Tuning a minibinder against a Thiomicrospira Hpt domain

The starting design is a helical minibinder of 68 residues that rests its second and third helices against an Hpt domain-containing protein from Thiomicrospira.

Target: MSQPLNFKTLTHLKSVIGDSLAPILRTYLEITPPLVKELEAAIKQANAAEIKRHAHTLKGSSANIGAIDLPSLCLEMEGLARNGDVKKAEALYLKVNQAYRELETAIEQYLTTQPN

Starting binder: MDEKEILKEVKEEVVKYVEEHRGEDKEKIVKDALKLADKFLKDNGFGDSSFLKKAKFKLFFIILEKLQ

The binder's third helix lays Phe57, Phe60 and Phe61 on a largely hydrophobic surface around target Ile24, while its Lys53 and Lys54 meet target Glu30 and Ile31. From the second helix, Glu27 and Val30 touch target Ile17, and Lys31 pairs with target Asp19. All structures and binding effects here are computed, not measured, and may be mistaken.

Problem: Binder Phe61 touches target Ile24, Asn64 and Ile65. How would you rate mutating phenylalanine 61 to threonine?

Solution: Very harmful, by prediction. Threonine reaches only Asn64, and although binder Glu27 picks up target Gly18, losing both isoleucines probably matters far more.

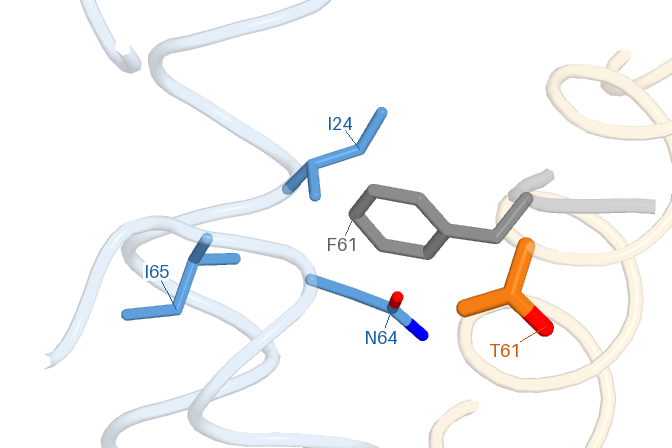
Phenylalanine 61 (gray) to threonine (orange), with target Ile24, Asn64 and Ile65 in blue. Dashes in these pictures mark polar contacts in a single prediction; the text follows the consensus of the predictions, so the two can differ.

Problem: Binder Lys53 forms a salt bridge with target Glu30. Would mutating lysine 53 to threonine give a firmer hold?

Solution: No, the predicted hold is much weaker, and the candidate cannot be placed reliably. A short, neutral side chain presumably cannot replace the charge pair.

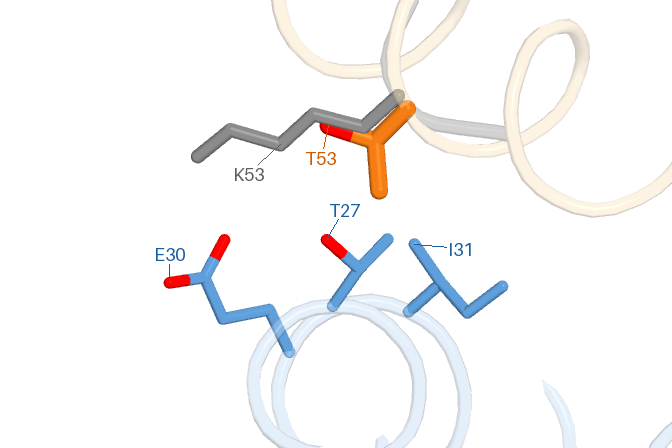
Lysine 53 to threonine, overlaid on the earlier pose, with target Thr27, Glu30 and Ile31.

Problem: Binder Phe60 lies against target Ile17 and Ile24. Is phenylalanine 60 to asparagine likely to make the binder stickier?

Solution: No, predicted binding is about unchanged. Asparagine keeps only Ile24, but binder Phe61 gains target Leu13 and binder Leu64 gains target Ile17, which may compensate.

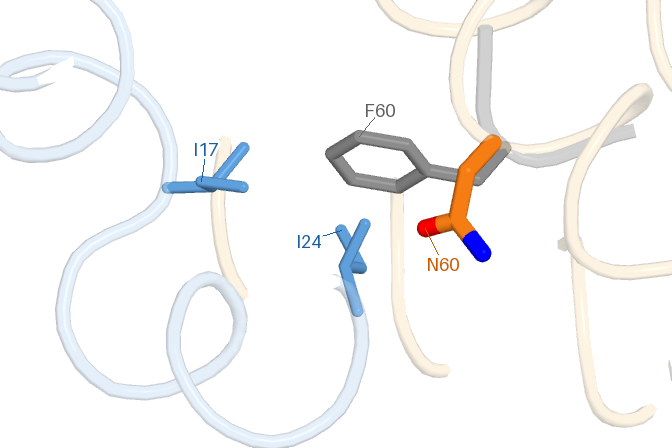
Phenylalanine 60 to asparagine, with target Ile17 and Ile24.

Problem: Take the same ring on the same two isoleucines. How would you rate phenylalanine 60 to valine?

Solution: Beneficial, by prediction, and this candidate becomes the incumbent, the design that later mutations build on. Its contacts change just as they do with asparagine, so they cannot explain the difference. Plausibly both smaller residues let their neighbors settle in, while nonpolar valine better suits target Ile24.

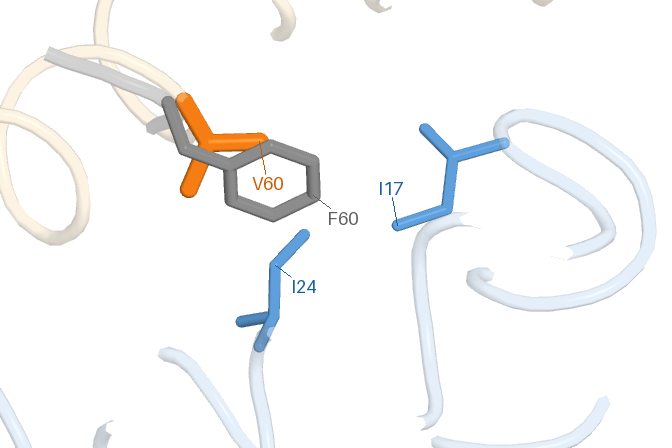
Phenylalanine 60 to valine, with target Ile17 and Ile24.

Problem: Binder Ile62, on the third helix, has no lasting contact with the target. Would isoleucine 62 to valine tighten the hold?

Solution: No, the computed hold is about as firm as before, so Ile62 stays. Valine does not engage the target either, and binder Phe61 loses target Leu13 at little apparent cost.

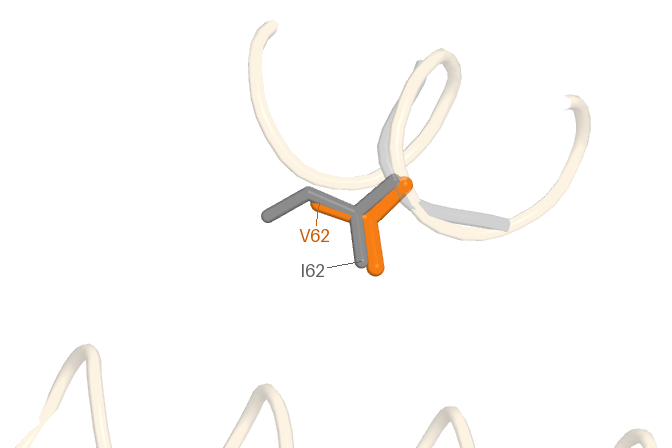
Isoleucine 62 to valine, with no target residue near enough to draw.

Problem: Binder Phe57 sits among target Ile24, Thr27, Tyr28, Ile31, Ser61 and Ile65. Is phenylalanine 57 to threonine likely to make the binder stickier?

Solution: No, it is predicted to be far less sticky, and no dependable binding arrangement emerges. Threonine is probably too small and polar to fill this pocket.

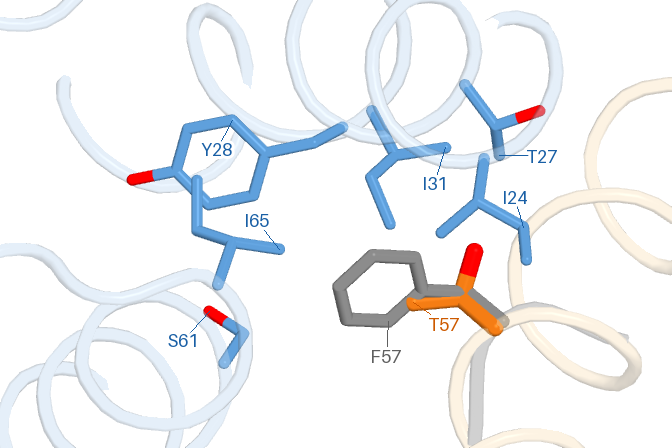
Phenylalanine 57 to threonine, overlaid on the earlier pose, with target Ile24, Thr27, Tyr28, Ile31, Ser61 and Ile65.

Problem: Binder Tyr17, on the first helix, makes no consistent target contact. How would you rate tyrosine 17 to phenylalanine?

Solution: Neutral, by prediction, and the incumbent stands. The new ring also stays off the target, so the missing hydroxyl seems unimportant.

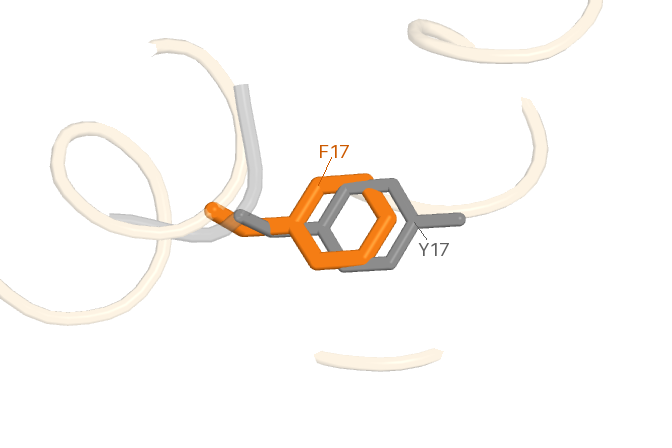
Tyrosine 17 to phenylalanine, with no target residue near enough to draw.

Problem: Return to binder Phe57, in its pocket beside target Tyr28. With phenylalanine 57 to glycine, would the binder hold on more firmly?

Solution: No, much less firmly in the computation, which leaves its position on the target uncertain. Removing the side chain would empty the pocket, and flexible glycine may also loosen the helix.

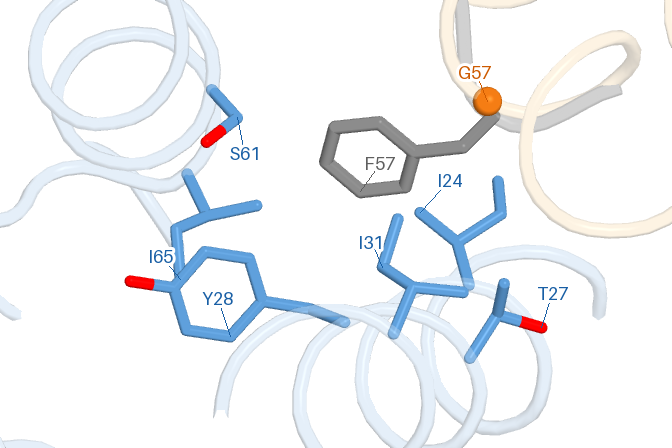
Phenylalanine 57 to glycine, overlaid on the earlier pose, with target Ile24, Thr27, Tyr28, Ile31, Ser61 and Ile65.

Problem: Binder Lys54 leans on target Ile31. Is lysine 54 to arginine likely to add stickiness?

Solution: No, little change is predicted, and lysine stays. Arginine also touches Ile31, probably because both side chains offer a stretch of hydrocarbon behind a charged tip.

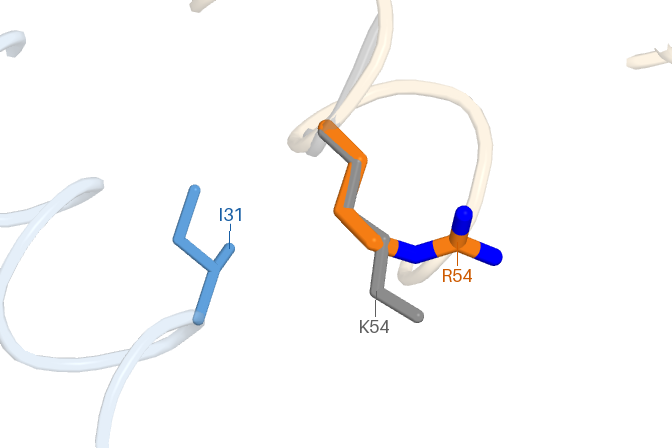
Lysine 54 to arginine, with target Ile31.

Problem: Binder Val30, on the second helix, touches target Ile17. How would you rate valine 30 to tryptophan?

Solution: Harmful, by prediction. Tryptophan keeps Ile17 and adds target Ser20 and Ile24, but other contacts of the incumbent disappear. Binder Lys26 leaves target Val16, and binder Glu27 loses target Ile17 and a hydrogen bond to the target's Asp19 backbone. The bulky ring may wedge this helix away.

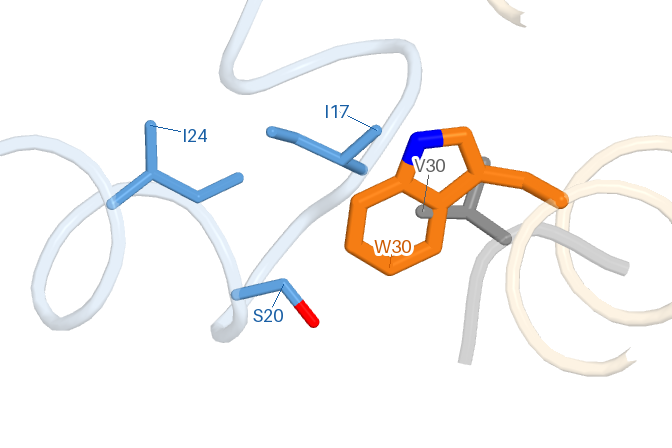
Valine 30 to tryptophan, with target Ile17, Ser20 and Ile24.

Problem: Binder Phe57 spans the pocket lined by target Ile24, Tyr28, Ile31 and their neighbors. Would phenylalanine 57 to methionine strengthen the hold?

Solution: No, the predicted hold is weaker, though the loss is smaller than with threonine or glycine. Methionine retains only Tyr28 and Ile31, suggesting that a flexible hydrophobic chain only partly replaces a broad ring.

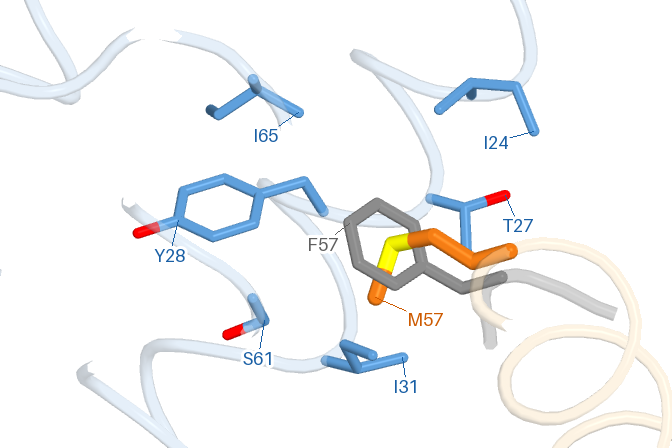
Phenylalanine 57 to methionine, with target Ile24, Thr27, Tyr28, Ile31, Ser61 and Ile65.

Problem: With Val60 beside it, binder Phe61 touches target Leu13, Ile24, Asn64 and Ile65. Is phenylalanine 61 to threonine likely to make this binder stickier?

Solution: No, it is again predicted to be far less sticky. Threonine keeps only Asn64, now with a hydrogen bond, and binder Leu64 loses target Ile17. The polar bond apparently cannot repay the lost hydrophobic packing.

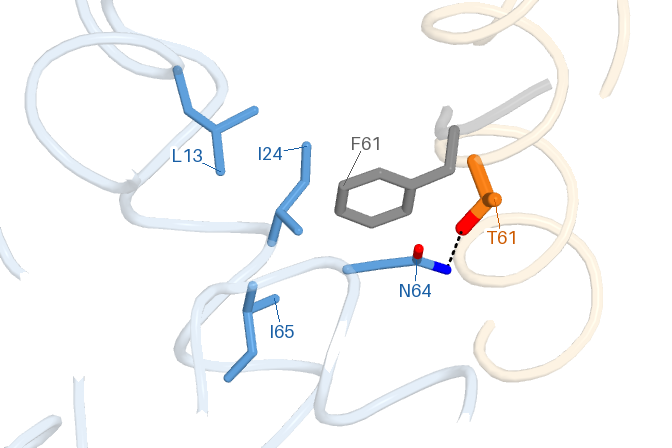
Phenylalanine 61 to threonine, with target Leu13, Ile24, Asn64 and Ile65.

Problem: Consider binder Val30 on target Ile17 again. How would you rate valine 30 to isoleucine?

Solution: Harmful, by prediction. Isoleucine still meets Ile17, but binder Lys26 loses target Val16, and binder Glu27 no longer sits near the like charge of target Asp19. The contacts give no clear cause, though extra bulk may shift the helix, as suspected with tryptophan.

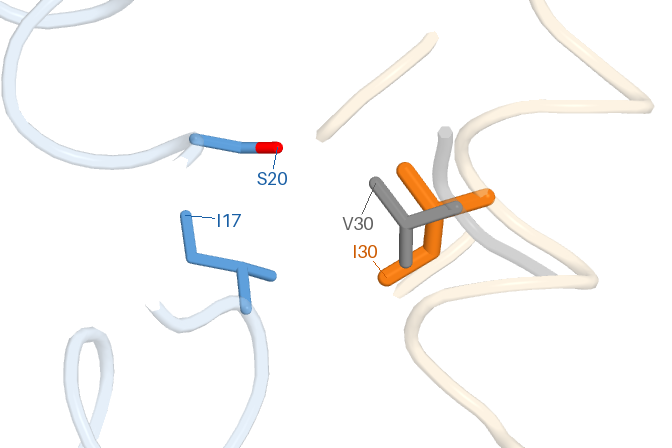
Valine 30 to isoleucine, with target Ile17 and Ser20.

Problem: Binder Glu27 touches target Ile17 and Gly18 and hydrogen bonds to the backbone of target Asp19, close to that residue's negative charge. Would glutamate 27 to alanine give a firmer hold?

Solution: No, the modelled hold is about the same, and glutamate stays. Alanine keeps only Ile17. Losing the hydrogen bond and relieving the repulsion may roughly cancel.

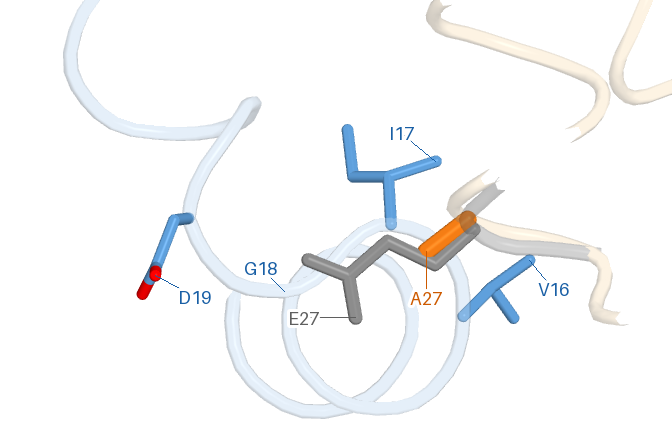
Glutamate 27 to alanine, with target Val16, Ile17, Gly18 and Asp19.

Problem: Binder Phe61 rests on target Leu13, Ile24, Asn64 and Ile65. Is phenylalanine 61 to methionine likely to increase stickiness?

Solution: No, predicted binding falls sharply. Methionine, like threonine, contacts only Asn64. Hydrophobicity alone seems insufficient here, and the ring's shape is probably what reaches the three nonpolar partners.

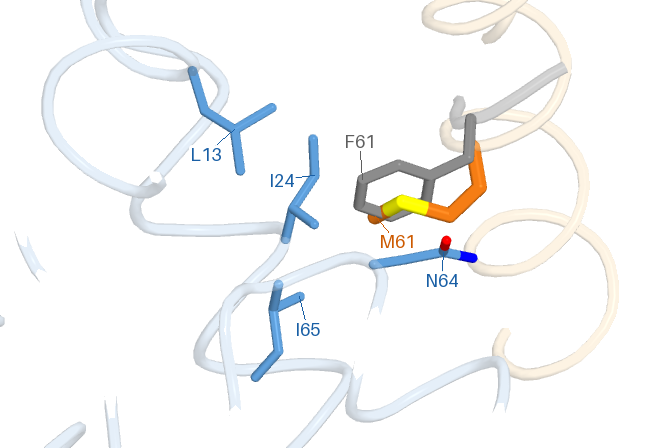
Phenylalanine 61 to methionine, with target Leu13, Ile24, Asn64 and Ile65.

Problem: Binder Lys53 lies against target Glu30 and pairs with its charge. How would you rate lysine 53 to tyrosine?

Solution: Very harmful, by prediction. The binder docks differently, with tyrosine touching target Ile31, Thr32, Leu35, Thr57 and Ser61 and hydrogen bonding to Thr32 and Ser61. Both tyrosine and threonine give up the salt bridge, which suggests that it helps set the binder's orientation.

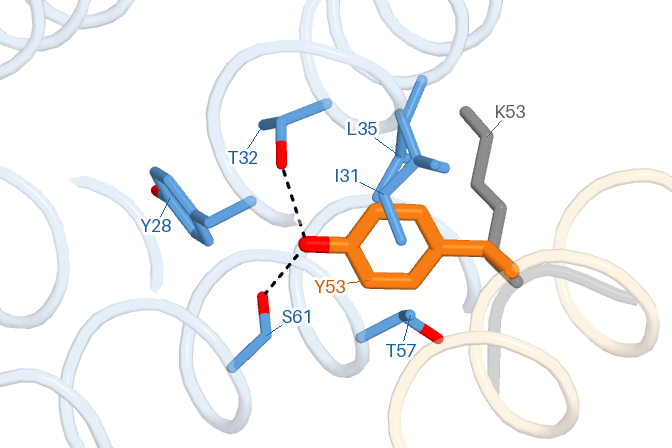
Lysine 53 to tyrosine, with the old binder overlaid on the new pose beside target Tyr28, Ile31, Thr32, Leu35, Thr57 and Ser61.

Problem: Binder Leu64, on the third helix, touches target Val16 and Ile17. With leucine 64 to phenylalanine, would the binder hold on more firmly?

Solution: Yes, a firmer hold is predicted, and this candidate becomes the incumbent. The ring keeps both partners and adds target His12 and Leu13. Binder Val60 gains target Ile17, binder Leu67 meets target Val16, and binder Gln68 hydrogen bonds to target His12. This wider coverage probably outweighs binder Lys26 and Glu27 leaving target Val16 and Ile17, respectively.

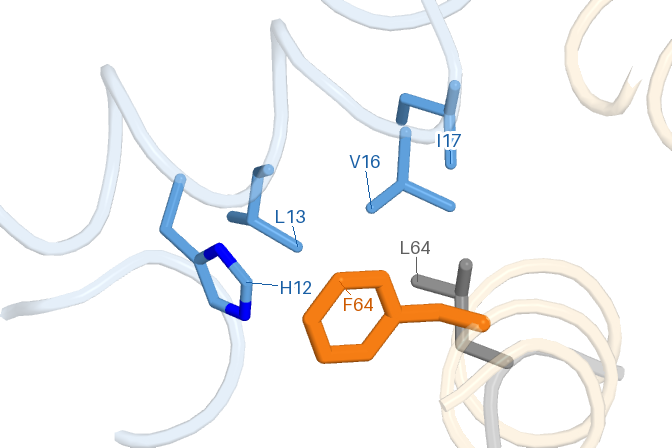
Leucine 64 to phenylalanine, with target His12, Leu13, Val16 and Ile17.

The best design overall carries phenylalanine 60 to valine and leucine 64 to phenylalanine. It is predicted to bind far better than the start, with a confidently modelled interface.

Final binder: MDEKEILKEVKEEVVKYVEEHRGEDKEKIVKDALKLADKFLKDNGFGDSSFLKKAKFKLVFIIFEKLQ

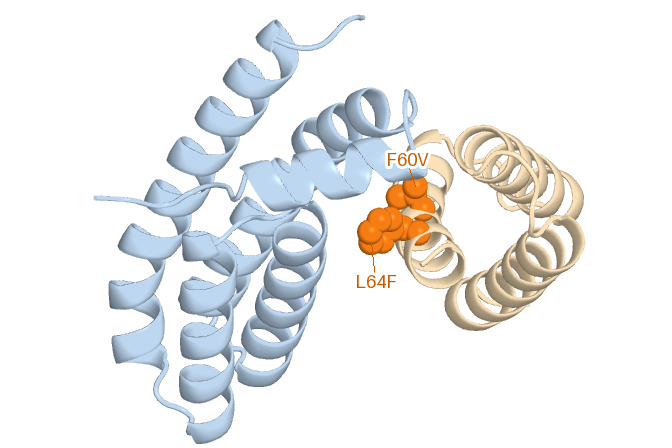
The final complex, with the target pale blue, the binder pale orange and the changed side chains, Val60 and Phe64, as orange spheres.

Against this target, the predictions favor a third helix with phenylalanines at binder positions 57, 61 and 64. The first fills the pocket by target Tyr28 and Ile31, the second spans target Leu13, Ile24, Asn64 and Ile65, and the third covers target His12, Leu13, Val16 and Ile17. They also favor a positive charge at binder position 53, facing target Glu30, and small, nonpolar valines at binder positions 30 and 60. Binder positions 17, 27, 54 and 62 each tolerate the one substitution tried.

The predictions argue against replacing the binder's rings at 57 and 61, even with methionine, removing its charge at 53, or adding bulk at 30. Extra contacts from one side chain are not expected to help if they cost the binder its broader fit.